# Fitting a nanobody to the LeuA allosteric domain

An arginine sits on a strand beside a patch of aromatic side chains, so this site offers a binder charge and hydrophobic surface side by side. The target is a Gordonia protein containing the allosteric (dimerisation) domain of 2-isopropylmalate synthase, LeuA.

Target sequence: MDWNGFTSTYAPEGSIRLGSWTIEPAARDQIDCRATLSIDDRTMSLHAKASGPISAMTSMLYDIGAPIQILSLHQRTSGDQVITFLLCENDDRQCWAAGFGASSDEASVNALIAGANRLLPTARL

Starting nanobody (VHH, 115 residues): QLQLVESGGGLVQAGGSMRLSCAASRNDLIIEMGWHRQAPGKQRELVAKISGSRTYYADSVKGRFTISRDNTKNTVYLQMNSLKVEDTAVYYCAAFDFPEFKDYWGQGTQVTVSS

The two are predicted to dock like this:
Amino acid sequence: MDWNGFTSTYAPEGSIRLGSWTIEPAARDQIDCRATLSIDDRTMSLHAKASGPISAMTSMLYDIGAPIQILSLHQRTSGDQVITFLLCENDDRQCWAAGFGASSDEASVNALIAGANRLLPTARL
Amino acid sequence: QLQLVESGGGLVQAGGSMRLSCAASRNDLIIEMGWHRQAPGKQRELVAKISGSRTYYADSVKGRFTISRDNTKNTVYLQMNSLKVEDTAVYYCAAFDFPEFKDYWGQGTQVTVSS
Repeated sequence: MDWNGFTSTYAPEGSIRLGSWTIEPAARDQIDCRATLSIDDRTMSLHAKASGPISAMTSMLYDIGAPIQILSLHQRTSGDQVITFLLCENDDRQCWAAGFGASSDEASVNALIAGANRLLPTARL
Repeated sequence: QLQLVESGGGLVQAGGSMRLSCAASRNDLIIEMGWHRQAPGKQRELVAKISGSRTYYADSVKGRFTISRDNTKNTVYLQMNSLKVEDTAVYYCAAFDFPEFKDYWGQGTQVTVSS
């Protein structure tokens, strides 16, 4: 499998697209995360309070009807980027997904979006 | 089990050039390959990596070394130009195997740059 085959399989673009997102500190070591998600030309503004960016994004995905459970996480640095691998589950379907970013949080959020797109390619959202 | 075989090392004069090769025993799911080196009495350091079309170089070798990969042969190359005595080291090939989430290493090849 070459690089293009790897990225198209495990880091696909799909119906769910992340727009802007911001994180602000909140009480008790939590964060307030705000994001825009686009689904098939619909754009939604979402907010979640969580212990971290991955938990916040899973909450947002749940709210739009894309519930994803994370069963395993692997992460590595590749030059100036981080790669996150997530083993994602929805119901009884599982897949690996990959995400890239300049930071651990960015790579992980991108991997989670890719996982949702792999597991939920139909317009059930 | 993934195996890596380096070749191309040896003795070269300062200012000279050398090309290292590393062949992987499998032709799939190696998403990253690279070169590290270890000089006597020093820690092993990253020299260059390649993932798809993206490359990375240590500052000490930028502009002098070029990494490339032939995916049809599952082989990575390190072209080393304008060699310095400070480049003397054992050079190790490395590969990252996605399904295993493991790094694999070759046995190493000696590069000696004489003044």

Every complex described here is a model, and every binding outcome is a prediction drawn from it rather than a measurement. Numbering runs sequentially along each chain, not by an antibody scheme.

The arginine is target R76, and the aromatics are W3, F6 and Y10 in helices and F85, W96 and F100 in strands. Each step starts from the best design so far, the parent sequence.

## Step 1: R54Q/D103Q

Binder R54 in CDR2 forms a salt bridge with target D80 and rests against Q81, while D103 in CDR3 pairs with target R76. Relative to the parent sequence, R54Q/D103Q makes the predicted interaction weaker.

The nanobody docks differently, with Q54 hydrogen-bonding to the backbone of target Q94 and touching C95, and Q103 bonding to the backbone of target M1. The salt bridges may help set the orientation, but this step cannot separate their roles.

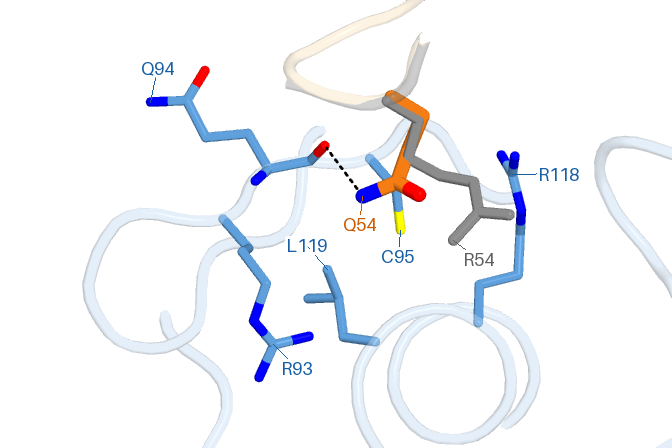
R54Q near target Q94 and C95, with the old binder laid onto the new pose, the old side chain gray, the new one orange and target residues blue. Throughout, dashed lines are the polar contacts of just the one model drawn; the text follows the consensus of the predictions, so the two can differ.

## Step 2: E32Q

E32 in CDR1 makes a salt bridge with target R76 and a hydrogen bond to S78. Binding-wise, the E32Q variant is predicted to be severely impaired.

No reliable docking emerges. Glutamine keeps roughly the shape of glutamate, so the missing charge opposite target R76 is the likely cause.

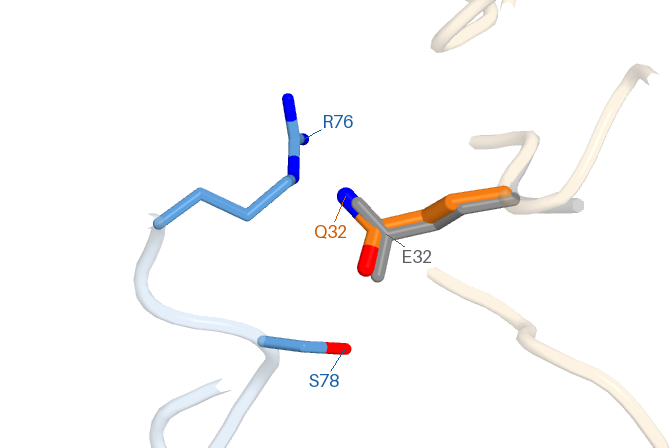
E32Q with target R76 and S78, the variant laid onto the earlier design's pose.

## Step 3: S51M

S51 in CDR2 touches target W3 and hydrogen-bonds to S78. The S51M variant is expected to bind the target better, and it becomes the parent sequence.

Methionine gives up the hydrogen bond but lies against target W3 and S78 and reaches F100. Elsewhere, binder K49 gains contact with target S78, and binder I31 loses target F85. Burying a longer nonpolar side chain among aromatic rings probably outweighs the lost bond.

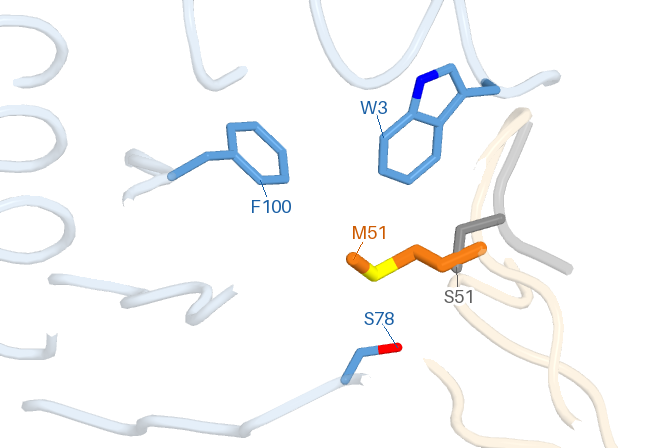
S51M with target W3, S78 and F100.

## Step 4: Y56R/F98I

Y56 in CDR2 rests on target G79, and F98 in CDR3 sits among target F6, Y10, F85 and W96. Compared with the parent sequence, Y56R/F98I makes the modelled interaction much weaker.

The variant cannot be placed with confidence. Removing a ring from the aromatic cluster is a plausible cause, though the new arginine may contribute.

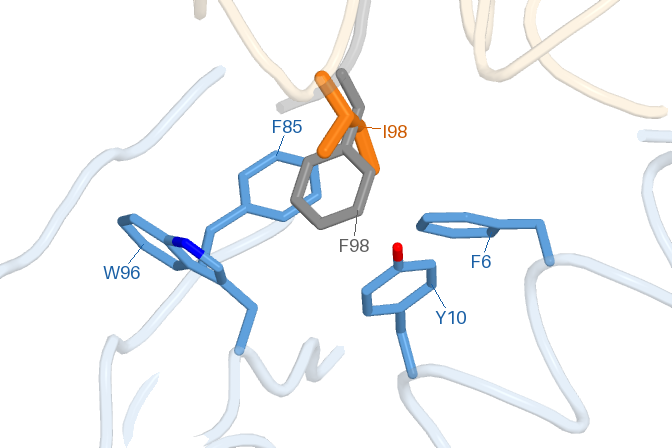
F98I with target F6, Y10, F85 and W96.

## Step 5: D103K

This change reverses the charge of binder D103, a salt-bridge partner of target R76. In terms of predicted binding, the D103K variant is impaired.

The lysine finds no lasting partner. Among other shifts, binder E32 loses its hydrogen bond to target S78, and binder K49 ends up near the like charge of target R76. That arginine appears to prefer acidic neighbours, which also fits step 1.

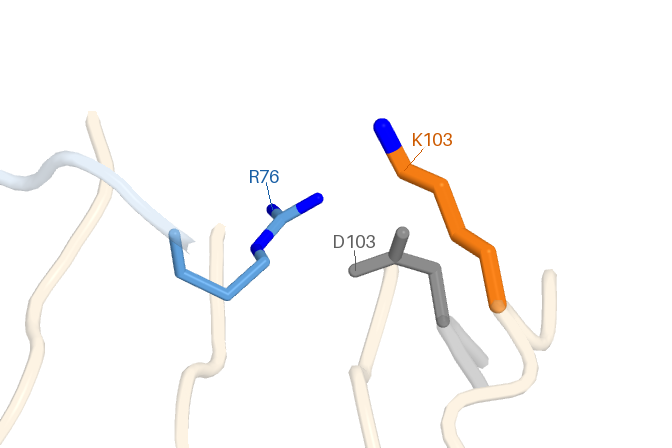
D103K with target R76.

## Step 6: F101N

F101 in CDR3 lies against target H74, F85 and W96. The F101N variant is predicted to bind far worse.

Asparagine still touches target H74 and even hydrogen-bonds to it, but it no longer reaches F85 or W96. A polar bond seems a poor trade for covering those rings.

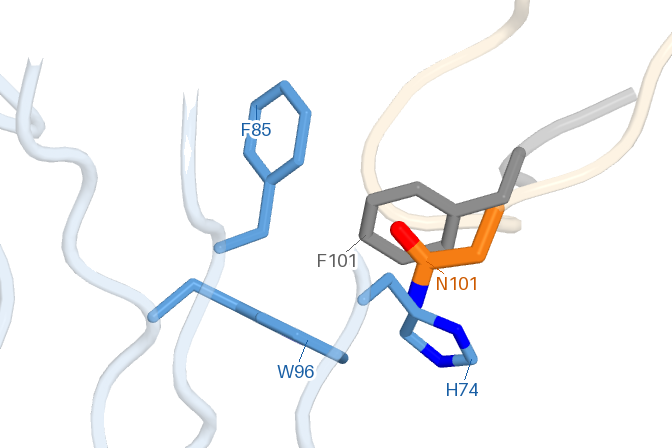
F101N with target H74, F85 and W96.

## Step 7: I31W/R54Q

I31 in CDR1 touches target F6, while binder R54 pairs with target D80 and leans on Q81. Against the parent sequence, I31W/R54Q makes the computed interaction much weaker.

W31 adds contact with target W3, and Q54 keeps target Q81 without the salt bridge. Tryptophan may be too bulky here, but the contacts do not establish that, and neither change is isolated.

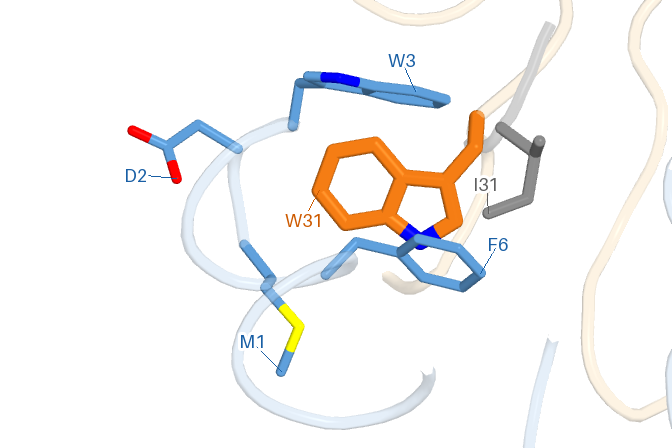
I31W with target M1, D2, W3 and F6.

## Step 8: E32L/Y56Q

Binder E32 engages target R76 and S78, and binder Y56 covers the target's loop residue G79. As for binding, the E32L/Y56Q variant is modelled as impaired.

L32 only grazes target T77 and S78, and Q56 just brushes target S78 and G79. Losing the acid again looks costly, although the contacts do not explain why this pair suffers less than E32Q alone.

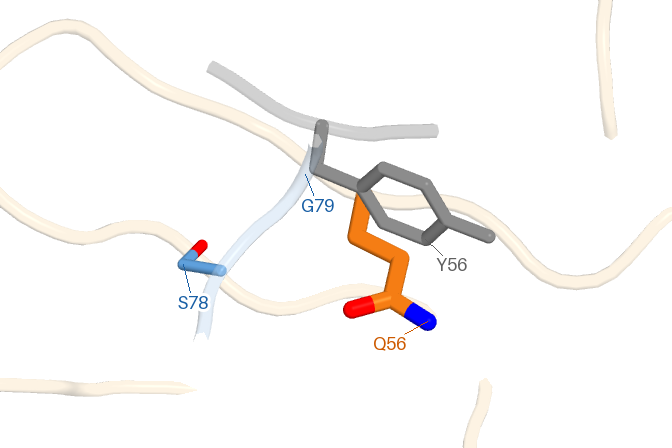
Y56Q with target S78 and G79.

## Step 9: K49Y/F98Y

K49 in CDR2 hydrogen-bonds to the backbone of target T77 and touches S78, while binder F98 occupies the aromatic cluster. The K49Y/F98Y variant is expected to bind much worse.

The model settles on no dependable arrangement. Tyrosine may fit badly in the slender lysine's place, or the added hydroxyl at position 98 may be hard to bury, or both.

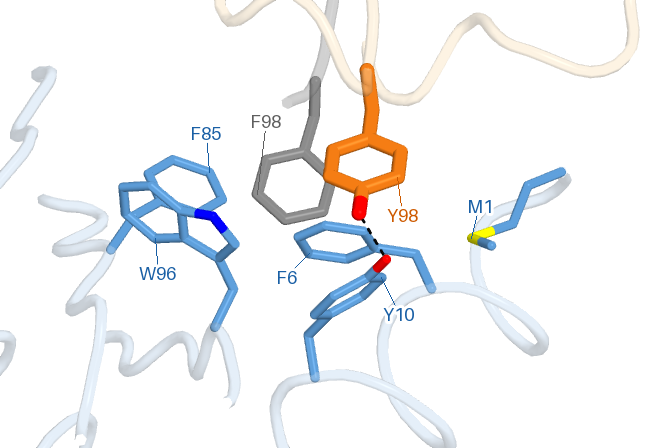
F98Y with target M1, F6, Y10, F85 and W96.

## Step 10: L29F/D97V

In the parent sequence, L29 in CDR1 touches target M1 and F6, and D97 in CDR3 has no stable target contact. L29F/D97V makes the predicted interaction stronger, and both changes are carried forward alongside S51M.

F29 touches only target M1, V97 has no steady partner either, and binder I31 regains target F85. These contacts do not clearly explain the gain. Valine might influence the shape of CDR3, but neither change can be credited alone.

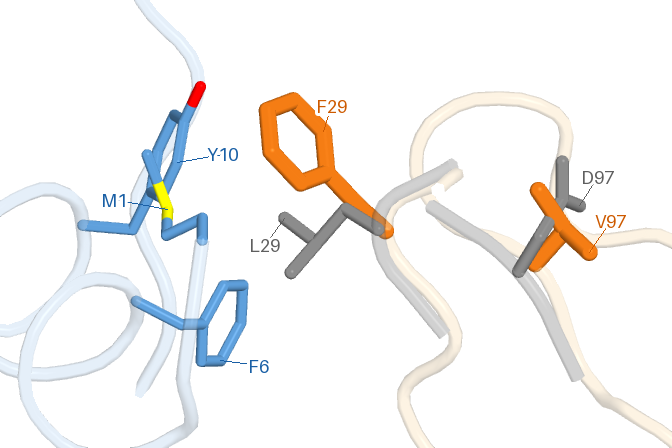
L29F/D97V with target M1, F6 and Y10.

## Step 11: I31A/D103W

Binder I31 now spans target F6 and F85, and binder D103 still pairs with target R76. Binding-wise, the I31A/D103W variant is computed to be heavily impaired.

A31 scarcely reaches target W3 and F85, and W103 lies against target R76 without balancing its charge. Binder N27 gains a backbone hydrogen bond to target M1, while binder E32 loses its bond to target S78. The lost packing and the lost salt bridge could both contribute.

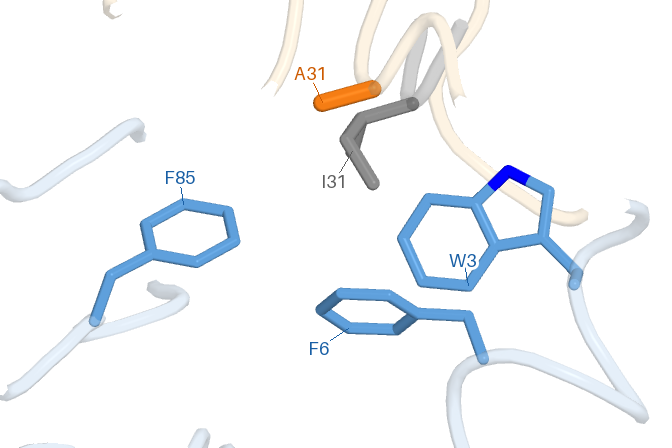
I31A with target W3, F6 and F85.

## Step 12: F29H/F98I

Binder F29 touches target M1, and binder F98 meets target F6, Y10, F85 and W96. The F29H/F98I variant binds far worse in the prediction.

H29 keeps target M1, whereas I98 loses target W96 and retains the rest. Every variant replacing F98 fares much worse, which suggests its ring matters, although each also carries a second change.

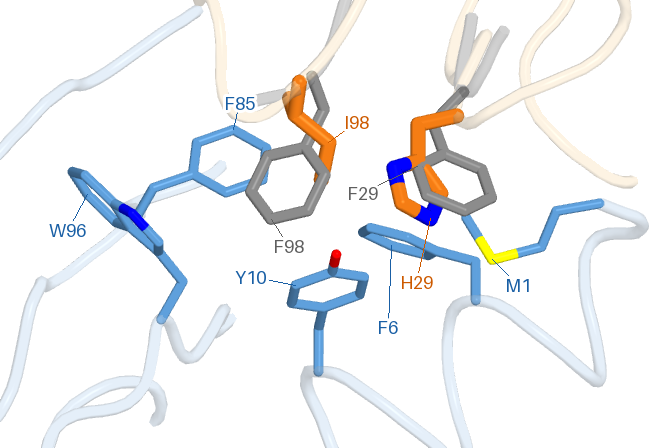
F29H/F98I with target M1, F6, Y10, F85 and W96.

## Step 13: F29V

This change shrinks binder F29, which contacts only target M1. Relative to the parent sequence, F29V makes the modelled interaction stronger, so it is kept.

Valine touches both target M1 and F6. A compact nonpolar side chain probably tucks in beside the helix more easily than a ring does. Leucine makes the same contacts, and the two are never compared directly.

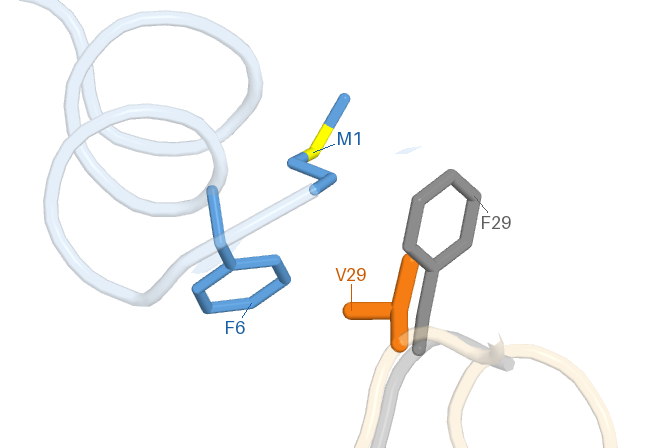
F29V with target M1 and F6.

## Step 14: S53D

S53 in CDR2 makes no persistent contact with the target. For the S53D variant, predicted binding is essentially unchanged, and the parent sequence keeps its serine.

Aspartate finds no partner either, so the added charge probably lies outside the working interface.

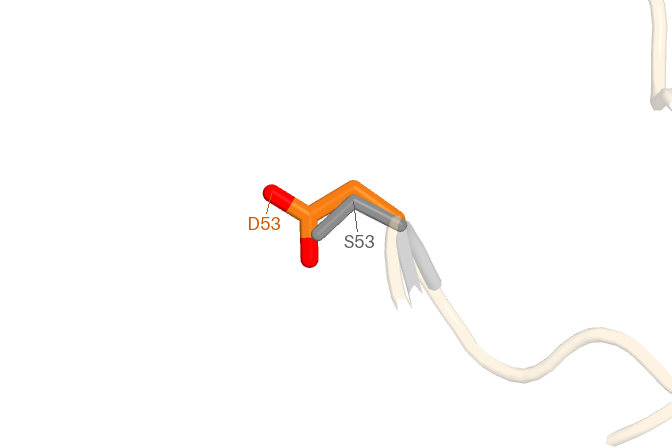
S53D, with no target residue close enough to be drawn.

## Step 15: V29G/Y56D

Binder V29 sits against target M1 and F6, and binder Y56 against target G79. The V29G/Y56D variant is expected to bind worse.

Glycine holds no steady contact, while D56 stays on target G79 and adds a hydrogen bond to its backbone. The lost hydrophobic packing may be responsible, as may the cost of stripping water from the aspartate.

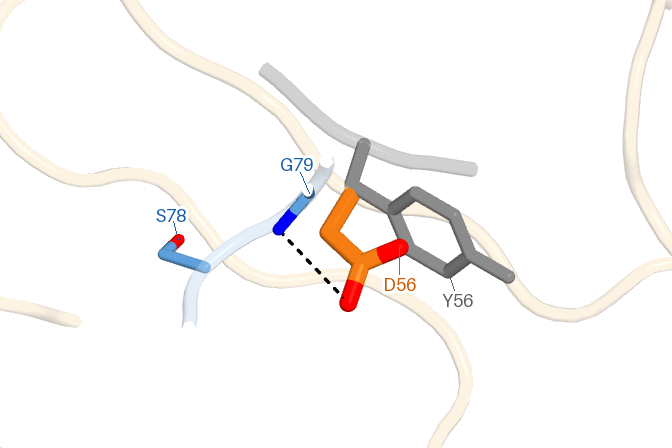
Y56D with target S78 and G79.

## Step 16: R54L

Binder R54 forms its salt bridge with target D80 and lies along Q81. R54L makes the predicted interaction neither stronger nor weaker, so the parent sequence stays.

Leucine keeps the contact with target Q81 and gives up the salt bridge, which therefore seems to add little. In hindsight, this points toward D103Q and I31W as the costlier changes in steps 1 and 7, though glutamine need not behave like leucine.

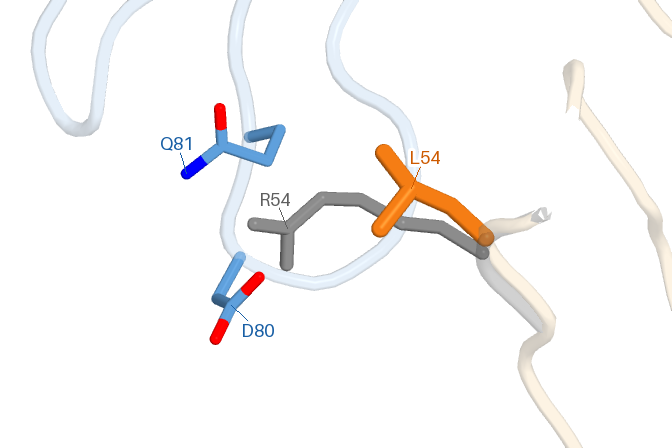
R54L with target D80 and Q81.

## What this target wants from a binder

The best design is the one from step 13. It differs from the start by L29V/S51M/D97V, has a confidently modelled interface and is predicted to bind far better.

Final sequence: QLQLVESGGGLVQAGGSMRLSCAASRNDVIIEMGWHRQAPGKQRELVAKIMGSRTYYADSVKGRFTISRDNTKNTVYLQMNSLKVEDTAVYYCAAFVFPEFKDYWGQGTQVTVSS

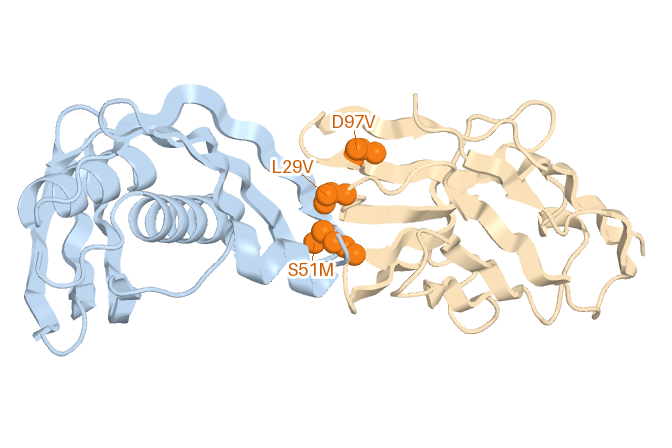
The whole final complex, with the target pale blue, the binder pale orange and the side chains that differ from the start as orange spheres.

The predictions favor acids at binder positions 32 and 103, facing target R76, and phenylalanines at 98 and 101, covering the patch around target F85 and W96. Around that core they favor nonpolar side chains of moderate size: methionine at 51 reaching target W3 and F100, valine at 29 and, on less direct evidence, isoleucine at 31.

Binder K49 and Y56 line the target's T77 to G79 stretch, but like position 97 they are only changed in pairs. Binder F96 touches target R76 and F85 and is untested. There is some latitude at binder positions 53 and 54, which accept aspartate and leucine respectively.

The predictions argue against neutralising or reversing the acids and against exchanging the CDR3 rings for smaller or more polar side chains, even where that buys a new hydrogen bond.